Client: The target is the pilus assembly protein PilY from Pseudomonadaceae, possibly just one domain: MRIRLHLSLTALSLIFLSGLTHAATFEAVGTIDDVRLGQNLVVVEATTYALPNKTVINGTPAILQLKPGYLIGFSGAEASPHPIIESVYLYPDSVRRVEEGEQP

The starting nanobody, numbered sequentially along its chain, is: QWQLVESGGGLVQAGGSLRLSCTASGFTVSNFIPGWYRQTAGNEREWVALIPSSGKTNYADSVKGRFTISRDNAKNTVYLQMNSLKPEDTAVYYCTALEFRGLSFIGVYWGQGTPVTVSS

The predicted pose of the binder on its target:
Amino acid sequence: MRIRLHLSLTALSLIFLSGLTHAATFEAVGTIDDVRLGQNLVVVEATTYALPNKTVINGTPAILQLKPGYLIGFSGAEASPHPIIESVYLYPDSVRRVEEGEQP
Amino acid sequence: QWQLVESGGGLVQAGGSLRLSCTASGFTVSNFIPGWYRQTAGNEREWVALIPSSGKTNYADSVKGRFTISRDNAKNTVYLQMNSLKPEDTAVYYCTALEFRGLSFIGVYWGQGTPVTVSS
């Protein structure tokens, strides 16, 4: 007795197509929670992103210029295990805000 | 040439509401990350609200729950609904747009500002 193998294949196909369309590109903004230099990772509002050294701000790797509390605008591509950030804008007033909190 | 034009500022009593508008010309805001900044007396400019294309809005803590940013791409316009206004919300409000072209950052663009005064 043959039952219901076609339904399982159809469901898998739909899931794969949905994941593929979501894997294009993204734009986001958020405040940095953590910077993990040795792993090339940053955490932005509880989401972990890869931030490779080739992603720069003014010719210097962005990950070397970011600290918890900074606000960034960023774009990149969906990937596994983490979305990859390919361009970053660092909001200057967020840098001042963090630096004021670090001053005596 | 493209520009951002704010409107809707003015004088309002504490507890009141205002709706600011920012209309872009010469480009479509759907290709940018729009936002609002404000500058209080002195020289502080601070972000207020940002609305990326993903729709995940971002608000400064001082305005969360009171202000709502939205966009109408058909009208090429971004709004800031300001409710439960307080005297400390008194500032010049600036519309901003952050441009990425492809995956490269290009620039940040600013309107001329619209003043908001909240009286006690």
């Amino acid at each position: 007795m043959r039952i219901r193998l076609h339904l399982s294949l159809t469901a898998l196909s739909l899931i794969f197509l949905s994941g593929l369309t979501h894997a294009a590109t993204f734009e986001a903004v958020g405040t940095i929670d953590d910077v993990r230099l040795g792993q090339n990772l940053v955490v932005v509002e509880a989401t972990t992103y890869a931030l490779p050294n080739k992603t720069v701000i003014n010719g210097t790797p962005a990950i070397l210029q970011l600290k918890p509390g900074y606000l960034i605008g960023f774009s990149g591509a969906e990937a596994s295990p983490h979305p990859i950030i390919e361009s970053v804008y660092l909001y200057p007033d967020s840098v001042r805000r963090v630096e004021e909190g670090e001053q005596p | 040439q493209w520009q951002l034009v704010e409107s809707g500022g003015g004088l309002v009593q504490a507890g009141g509401s205002l709706r600011l508008s920012c209309t872009a010309s010469g480009f479509t805001v759907s290709n940018f990350i729009p936002g609002w900044y404000r500058q209080t007396a002195g020289n502080e400019r601070e972000w207020v609200a940002l609305i990326p294309s993903s729709g995940k809005t971002n608000y400064a803590d001082s305005v969360k729950g009171r202000f709502t940013i939205s966009r109408d791409n058909a009208k090429n316009t971004v709004y800031l609904q300001m409710n439960s206004l307080k005297p400390e919300d008194t500032a010049v409000y600036y519309c901003t747009a952050l441009e990425f072209r492809g995956l490269s950052f290009i620039g940040v663009y600013w309107g001329q500002g619209t003043p908001v005064t909240v009286s006690s």

How does it sit?

Consultant: It lies across the target's strands. From CDR1 and CDR2, Ile33, Leu50 and Pro52 gather around target Val29, while Ser53 hydrogen-bonds to target Glu27, and Lys56 and Asn58 engage target Glu45. CDR3 covers target Ser87 and Tyr89, and framework Tyr37 and Trp47 reach target Tyr91 and Leu71, respectively. These structures and all the binding outcomes, however plausible, are predictions rather than measurements.

Client: Calling the best design so far the parent, what do L98Y and L103Y do?

Consultant: Predicted binding is far weaker. In the parent, Leu98 rests against target Tyr89 and Tyr91, and Leu103 against target Thr25, Gly76 and Glu86. Larger rings may crowd these sites, but the variant has no reliable placement to show it.

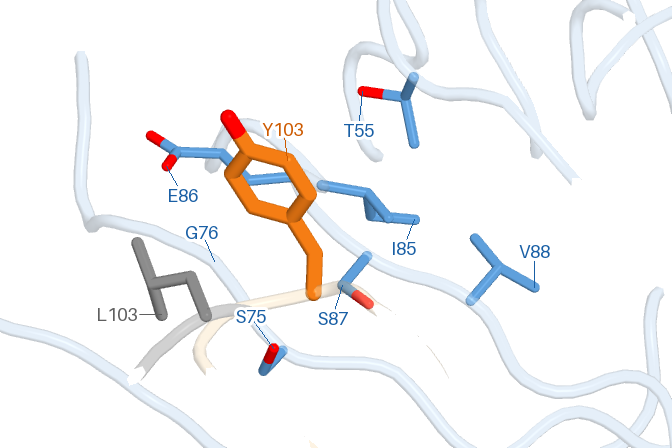
L103Y is overlaid on the parent's pose near target Gly76, Glu86 and Ser87, with the old side chain gray, the new one orange and target residues blue. The close-ups each come from a single predicted structure, whose polar contacts are dashed; only those that persist from model to model count as bonds in the text.

Client: What about P52A?

Consultant: It ranks about the same, so the parent stays. Pro52 in CDR2 lies against target Glu27, Ala28 and Val29, which the smaller alanine only grazes. That packing seems dispensable here.

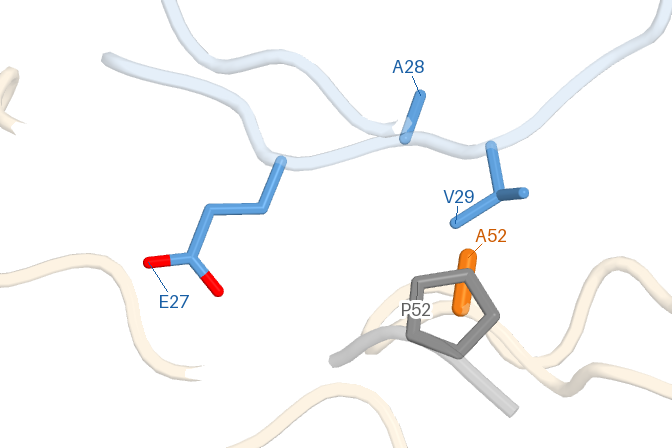
P52A is shown beside target Glu27, Ala28 and Val29.

Client: And L103G with S104K?

Consultant: Predicted binding is essentially unchanged, and neither is kept. Gly103 gives up leucine's packing, and its backbone hydrogen bond moves from target Ser87 to Ser75. Lys104 only brushes those serines. Neither side chain appears to anchor CDR3.

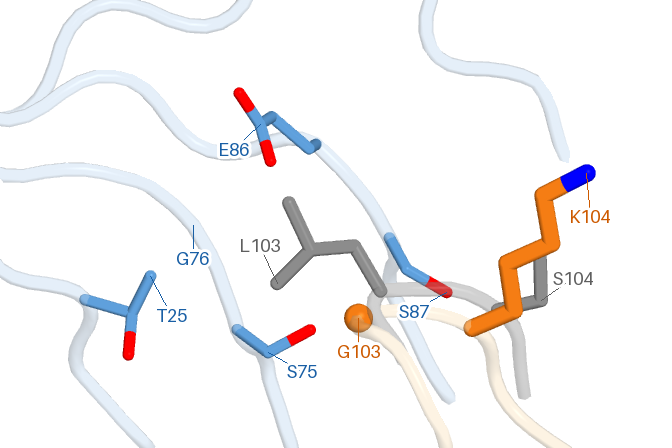
L103G and S104K appear with target Ser75, Glu86 and Ser87.

Client: How do L50K, F105V and V108L fare?

Consultant: They underperform badly in silico, leaving the pose uncertain. The parent's Leu50 contacts target Val29, Leu71 and Tyr91, while its Phe105 and Val108 meet target Tyr89. Burying a charge in that greasy patch could be costly, though the trial cannot separate the three replacements.

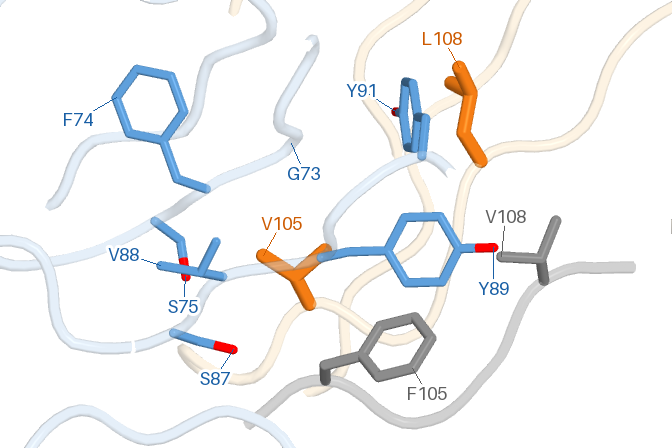
F105V and V108L are shown near target Ser87, Tyr89 and Tyr91.

Client: What happens with L50M, N58Y and F100W?

Consultant: The variant ranks far lower. It alters Leu50's hydrophobic contact, Asn58's hydrogen bond to target Glu45, and Phe100's fit against target Gly73, Phe74 and Ser87. Added bulk is a possible cause, but the new contacts cannot be trusted.

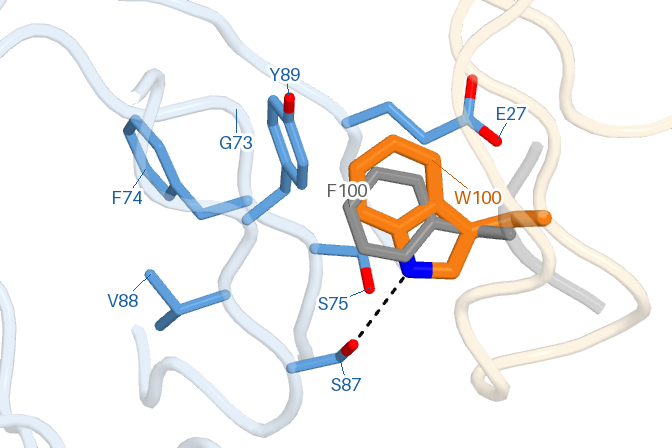
F100W is drawn with target Gly73, Phe74 and Ser87.

Client: And F100Y, L103Y and V108Y?

Consultant: This trio is predicted to weaken binding. Three nonpolar CDR3 side chains that touch the target become larger and gain hydroxyls, which need partners if buried. Without a dependable pose, that explanation stays tentative.

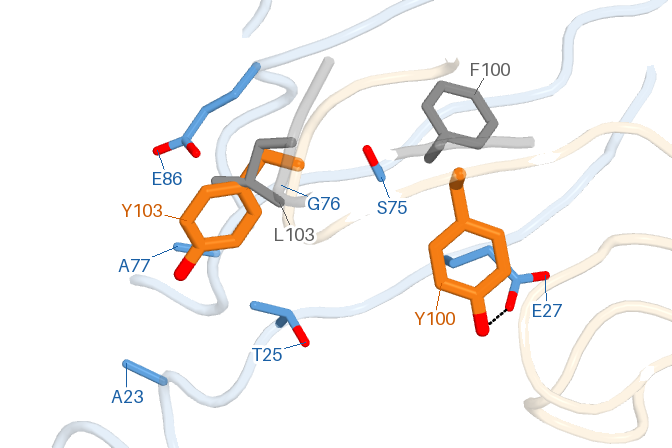
L103Y and F100Y appear near target Thr25, Glu27, Ser75 and Glu86.

Client: What about N58D with F100L?

Consultant: It ranks lower, so the starting design remains the parent. Asp58 puts a negative charge where asparagine bonds to target Glu45, suggesting repulsion, and Leu100 lacks the ring that lies on the target's strands. The variant's placement is unresolved, and either could matter.

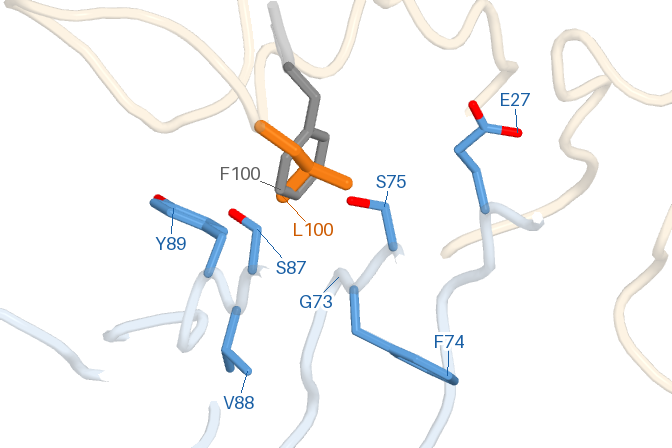
F100L is shown with target Gly73, Phe74 and Ser87.

Client: How about P52H, L98A and F100V?

Consultant: That design is predicted to bind far more weakly, with no settled pose. Shortening Leu98 and Phe100 probably strips packing from the target's strands and Tyr91, while histidine may fit poorly in proline's place beside target Ala28.

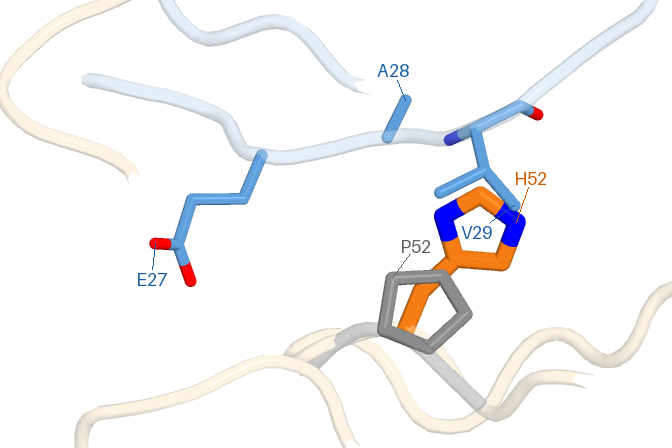
P52H is overlaid on the parent's pose beside target Glu27, Ala28 and Val29.

Client: What do S53I, S54G and N58H give?

Consultant: The rank hardly moves, and the parent stays. Ile53 lies against target Glu27 and bonds to it through the backbone, while Gly54 loses a faint contact there. His58 keeps a hydrogen bond to target Glu45 and adds contact with target Val29, but Pro52 leaves target Ala28. Gains and losses may cancel.

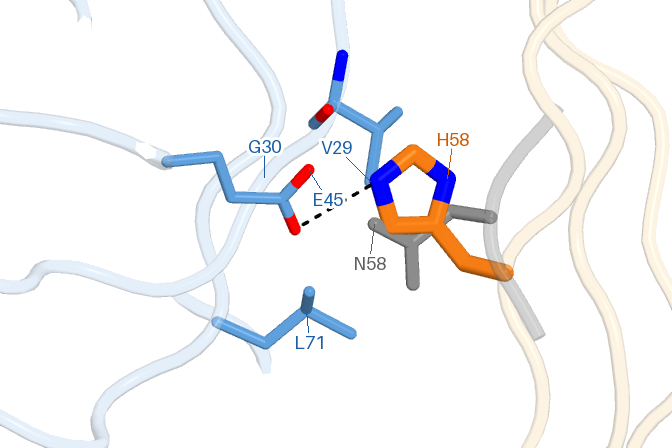
N58H is drawn with target Val29 and Glu45.

Client: And F32H alone?

Consultant: It performs much like the parent in silico and is not kept. Phe32 in CDR1 has no stable target contact, and histidine just reaches target Glu27. Elsewhere, Leu103 loses its backbone bond to target Ser87.

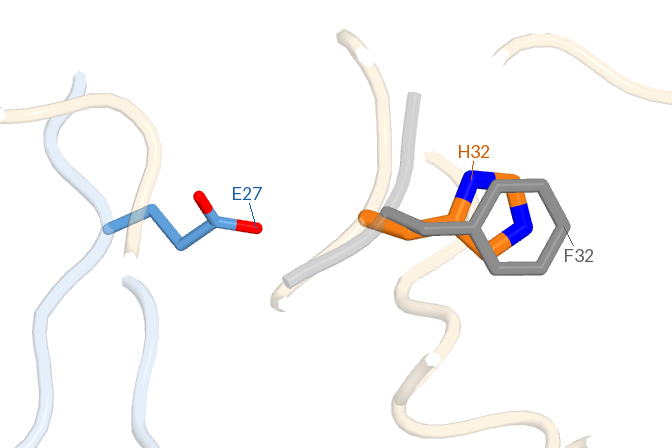
F32H is shown beside target Glu27.

Client: What about F32H with F100N?

Consultant: Predicted binding is stronger, and this becomes the parent. His32 again only skims target Glu27, while Asn100 trades ring packing for a hydrogen bond to target Ser75. Phe105 gains packing against target Ser87, and Tyr37 loses it against target Tyr91. Since F32H alone is neutral, F100N appears to make the difference, at least alongside His32, perhaps because its amide suits the serine hydroxyl.

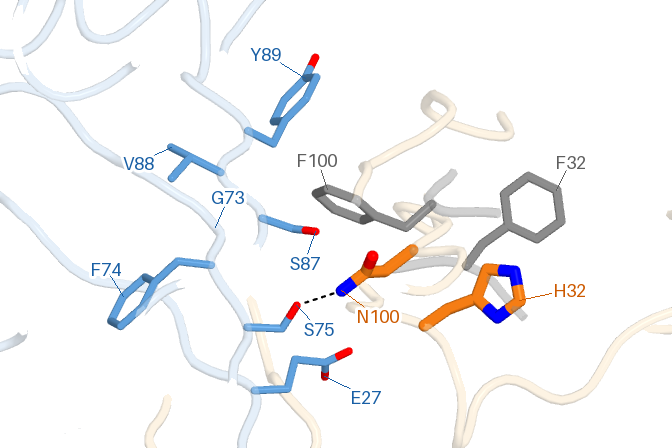
F100N and F32H appear with target Glu27, Ser75 and Ser87.

Client: From there, what do L50V, N58K and N100F do?

Consultant: They outperform the parent in silico and all carry forward. Val50 holds target Val29 and Tyr91 but no longer reaches Leu71. Lys58 turns the hydrogen bond with target Glu45 into a salt bridge. Phe100 exchanges its predecessor's hydrogen bond for packing across target Glu27, Phe74, Ser75 and Ser87, and framework Tyr37 and Trp47 gain contact with target Tyr91. No single replacement can take the credit.

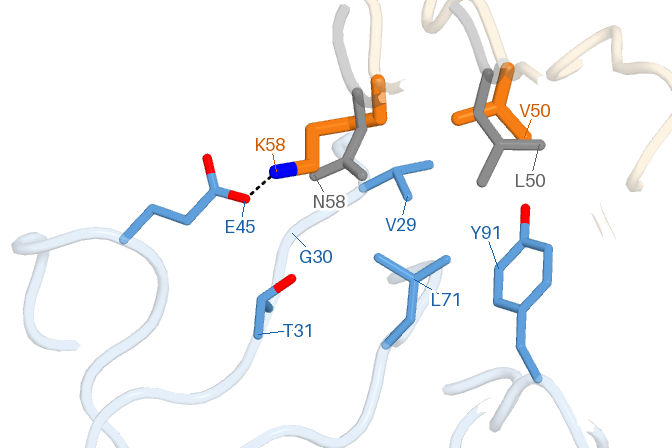
N58K and L50V are shown with target Val29, Glu45, Leu71 and Tyr91.

Client: And S104K on this parent?

Consultant: Predicted binding stays level, so Ser104 remains. Either side chain only grazes target Ser75 and Ser87, which offer lysine no opposite charge. Lys58 also loses its packing against target Glu45.

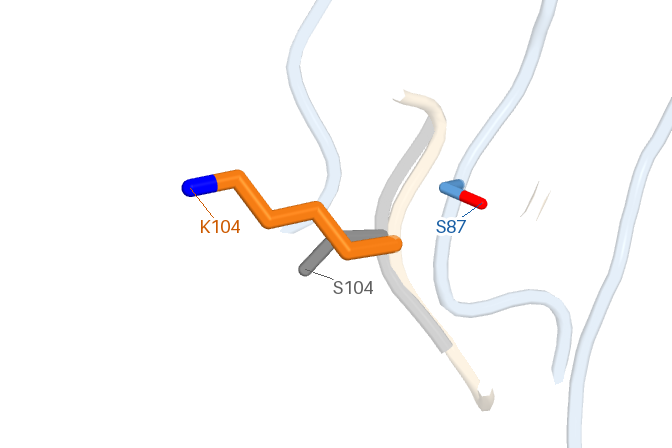
S104K is drawn beside target Ser87.

Client: What happens with P34M, V50L and K58N?

Consultant: The design is predicted to bind far more tightly and becomes the parent. Leu50 regains target Leu71, and Asn58 returns to a hydrogen bond with target Glu45. Binder position 34 makes no steady target contact before or after, yet neighboring Ile33 gains a backbone bond to target Glu27 and packing against target Gly73. Removing proline restores a backbone NH and may let CDR1 settle better, though the trial does not isolate that effect.

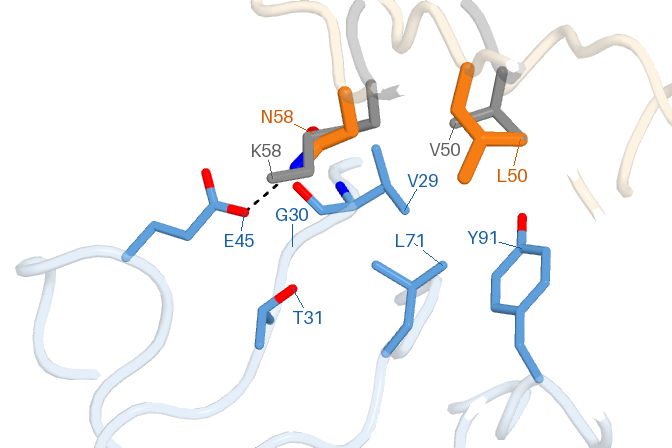
K58N and V50L appear with target Val29, Glu45, Leu71 and Tyr91.

Client: How does P52A fare in this background?

Consultant: It ranks higher and is carried forward. Ala52 keeps proline's contact with target Ala28 but lets go of Val29. Around it, His32 hydrogen-bonds to target Glu27, Ser53 pairs backbone to backbone with that residue, and Lys56 bonds to the backbone of target Val29. Alanine may let the loop lie closer, but since the same replacement is neutral in the starting design, the benefit seems to depend on its surroundings.

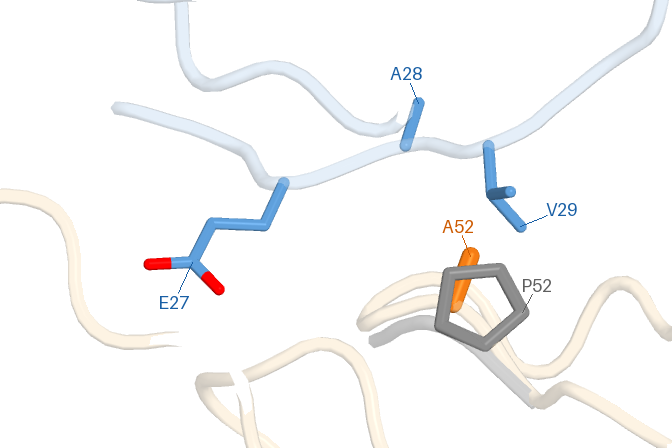
P52A is shown with target Glu27, Ala28 and Val29.

Client: And F105P?

Consultant: It is predicted to weaken binding, so Phe105 stays. Its ring rests on target Tyr89, whereas proline makes no lasting contact. Binder Ile106 picks up target Val88 and Tyr89, but His32 and Ile33 lose their hydrogen bonds to target Glu27, suggesting that the disturbance spreads beyond CDR3.

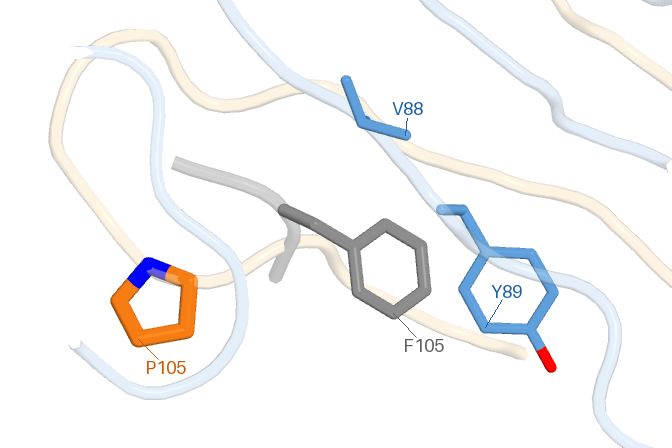
F105P is drawn beside target Val88 and Tyr89.

Client: Which design ranks highest overall?

Consultant: The one carrying F32H, P34M and P52A, with far stronger predicted binding than the start and a confidently modelled interface: QWQLVESGGGLVQAGGSLRLSCTASGFTVSNHIMGWYRQTAGNEREWVALIASSGKTNYADSVKGRFTISRDNAKNTVYLQMNSLKPEDTAVYYCTALEFRGLSFIGVYWGQGTPVTVSS

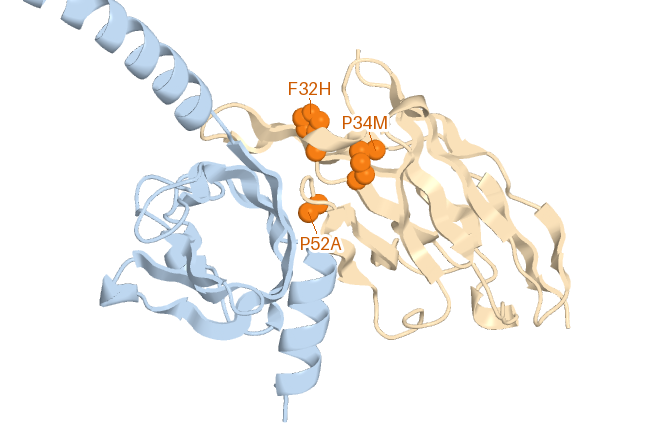
The whole final complex shows the target in pale blue and the binder in pale orange, with side chains that differ from the start as orange spheres.

Client: So what does this target want from a binder?

Consultant: The predictions favor a hydrophobic center. Ile33, Trp47 and Leu50 cover the patch around target Val29 and Leu71, while Tyr37, Leu98, Phe105 and Val108 cover target Tyr89 and Tyr91. Phe100 spreads across the strands, although asparagine ranks higher there in one background.

Around that center, they favor hydrogen bonds from His32, Ile33 and Ser53 to target Glu27, and donors or positive charges at binder positions 56 and 58 facing target Glu45. Methionine at binder position 34 and alanine at 52 accompany the best-ranked fit, while positions 103 and 104 tolerate glycine and lysine, respectively.

They disfavor proline at binder position 105. Less certainly, because these replacements come in groups, they argue against lysine at 50, aspartate at 58, a much larger or smaller residue at 98, and extra tyrosines or tryptophan along the contact face of CDR3.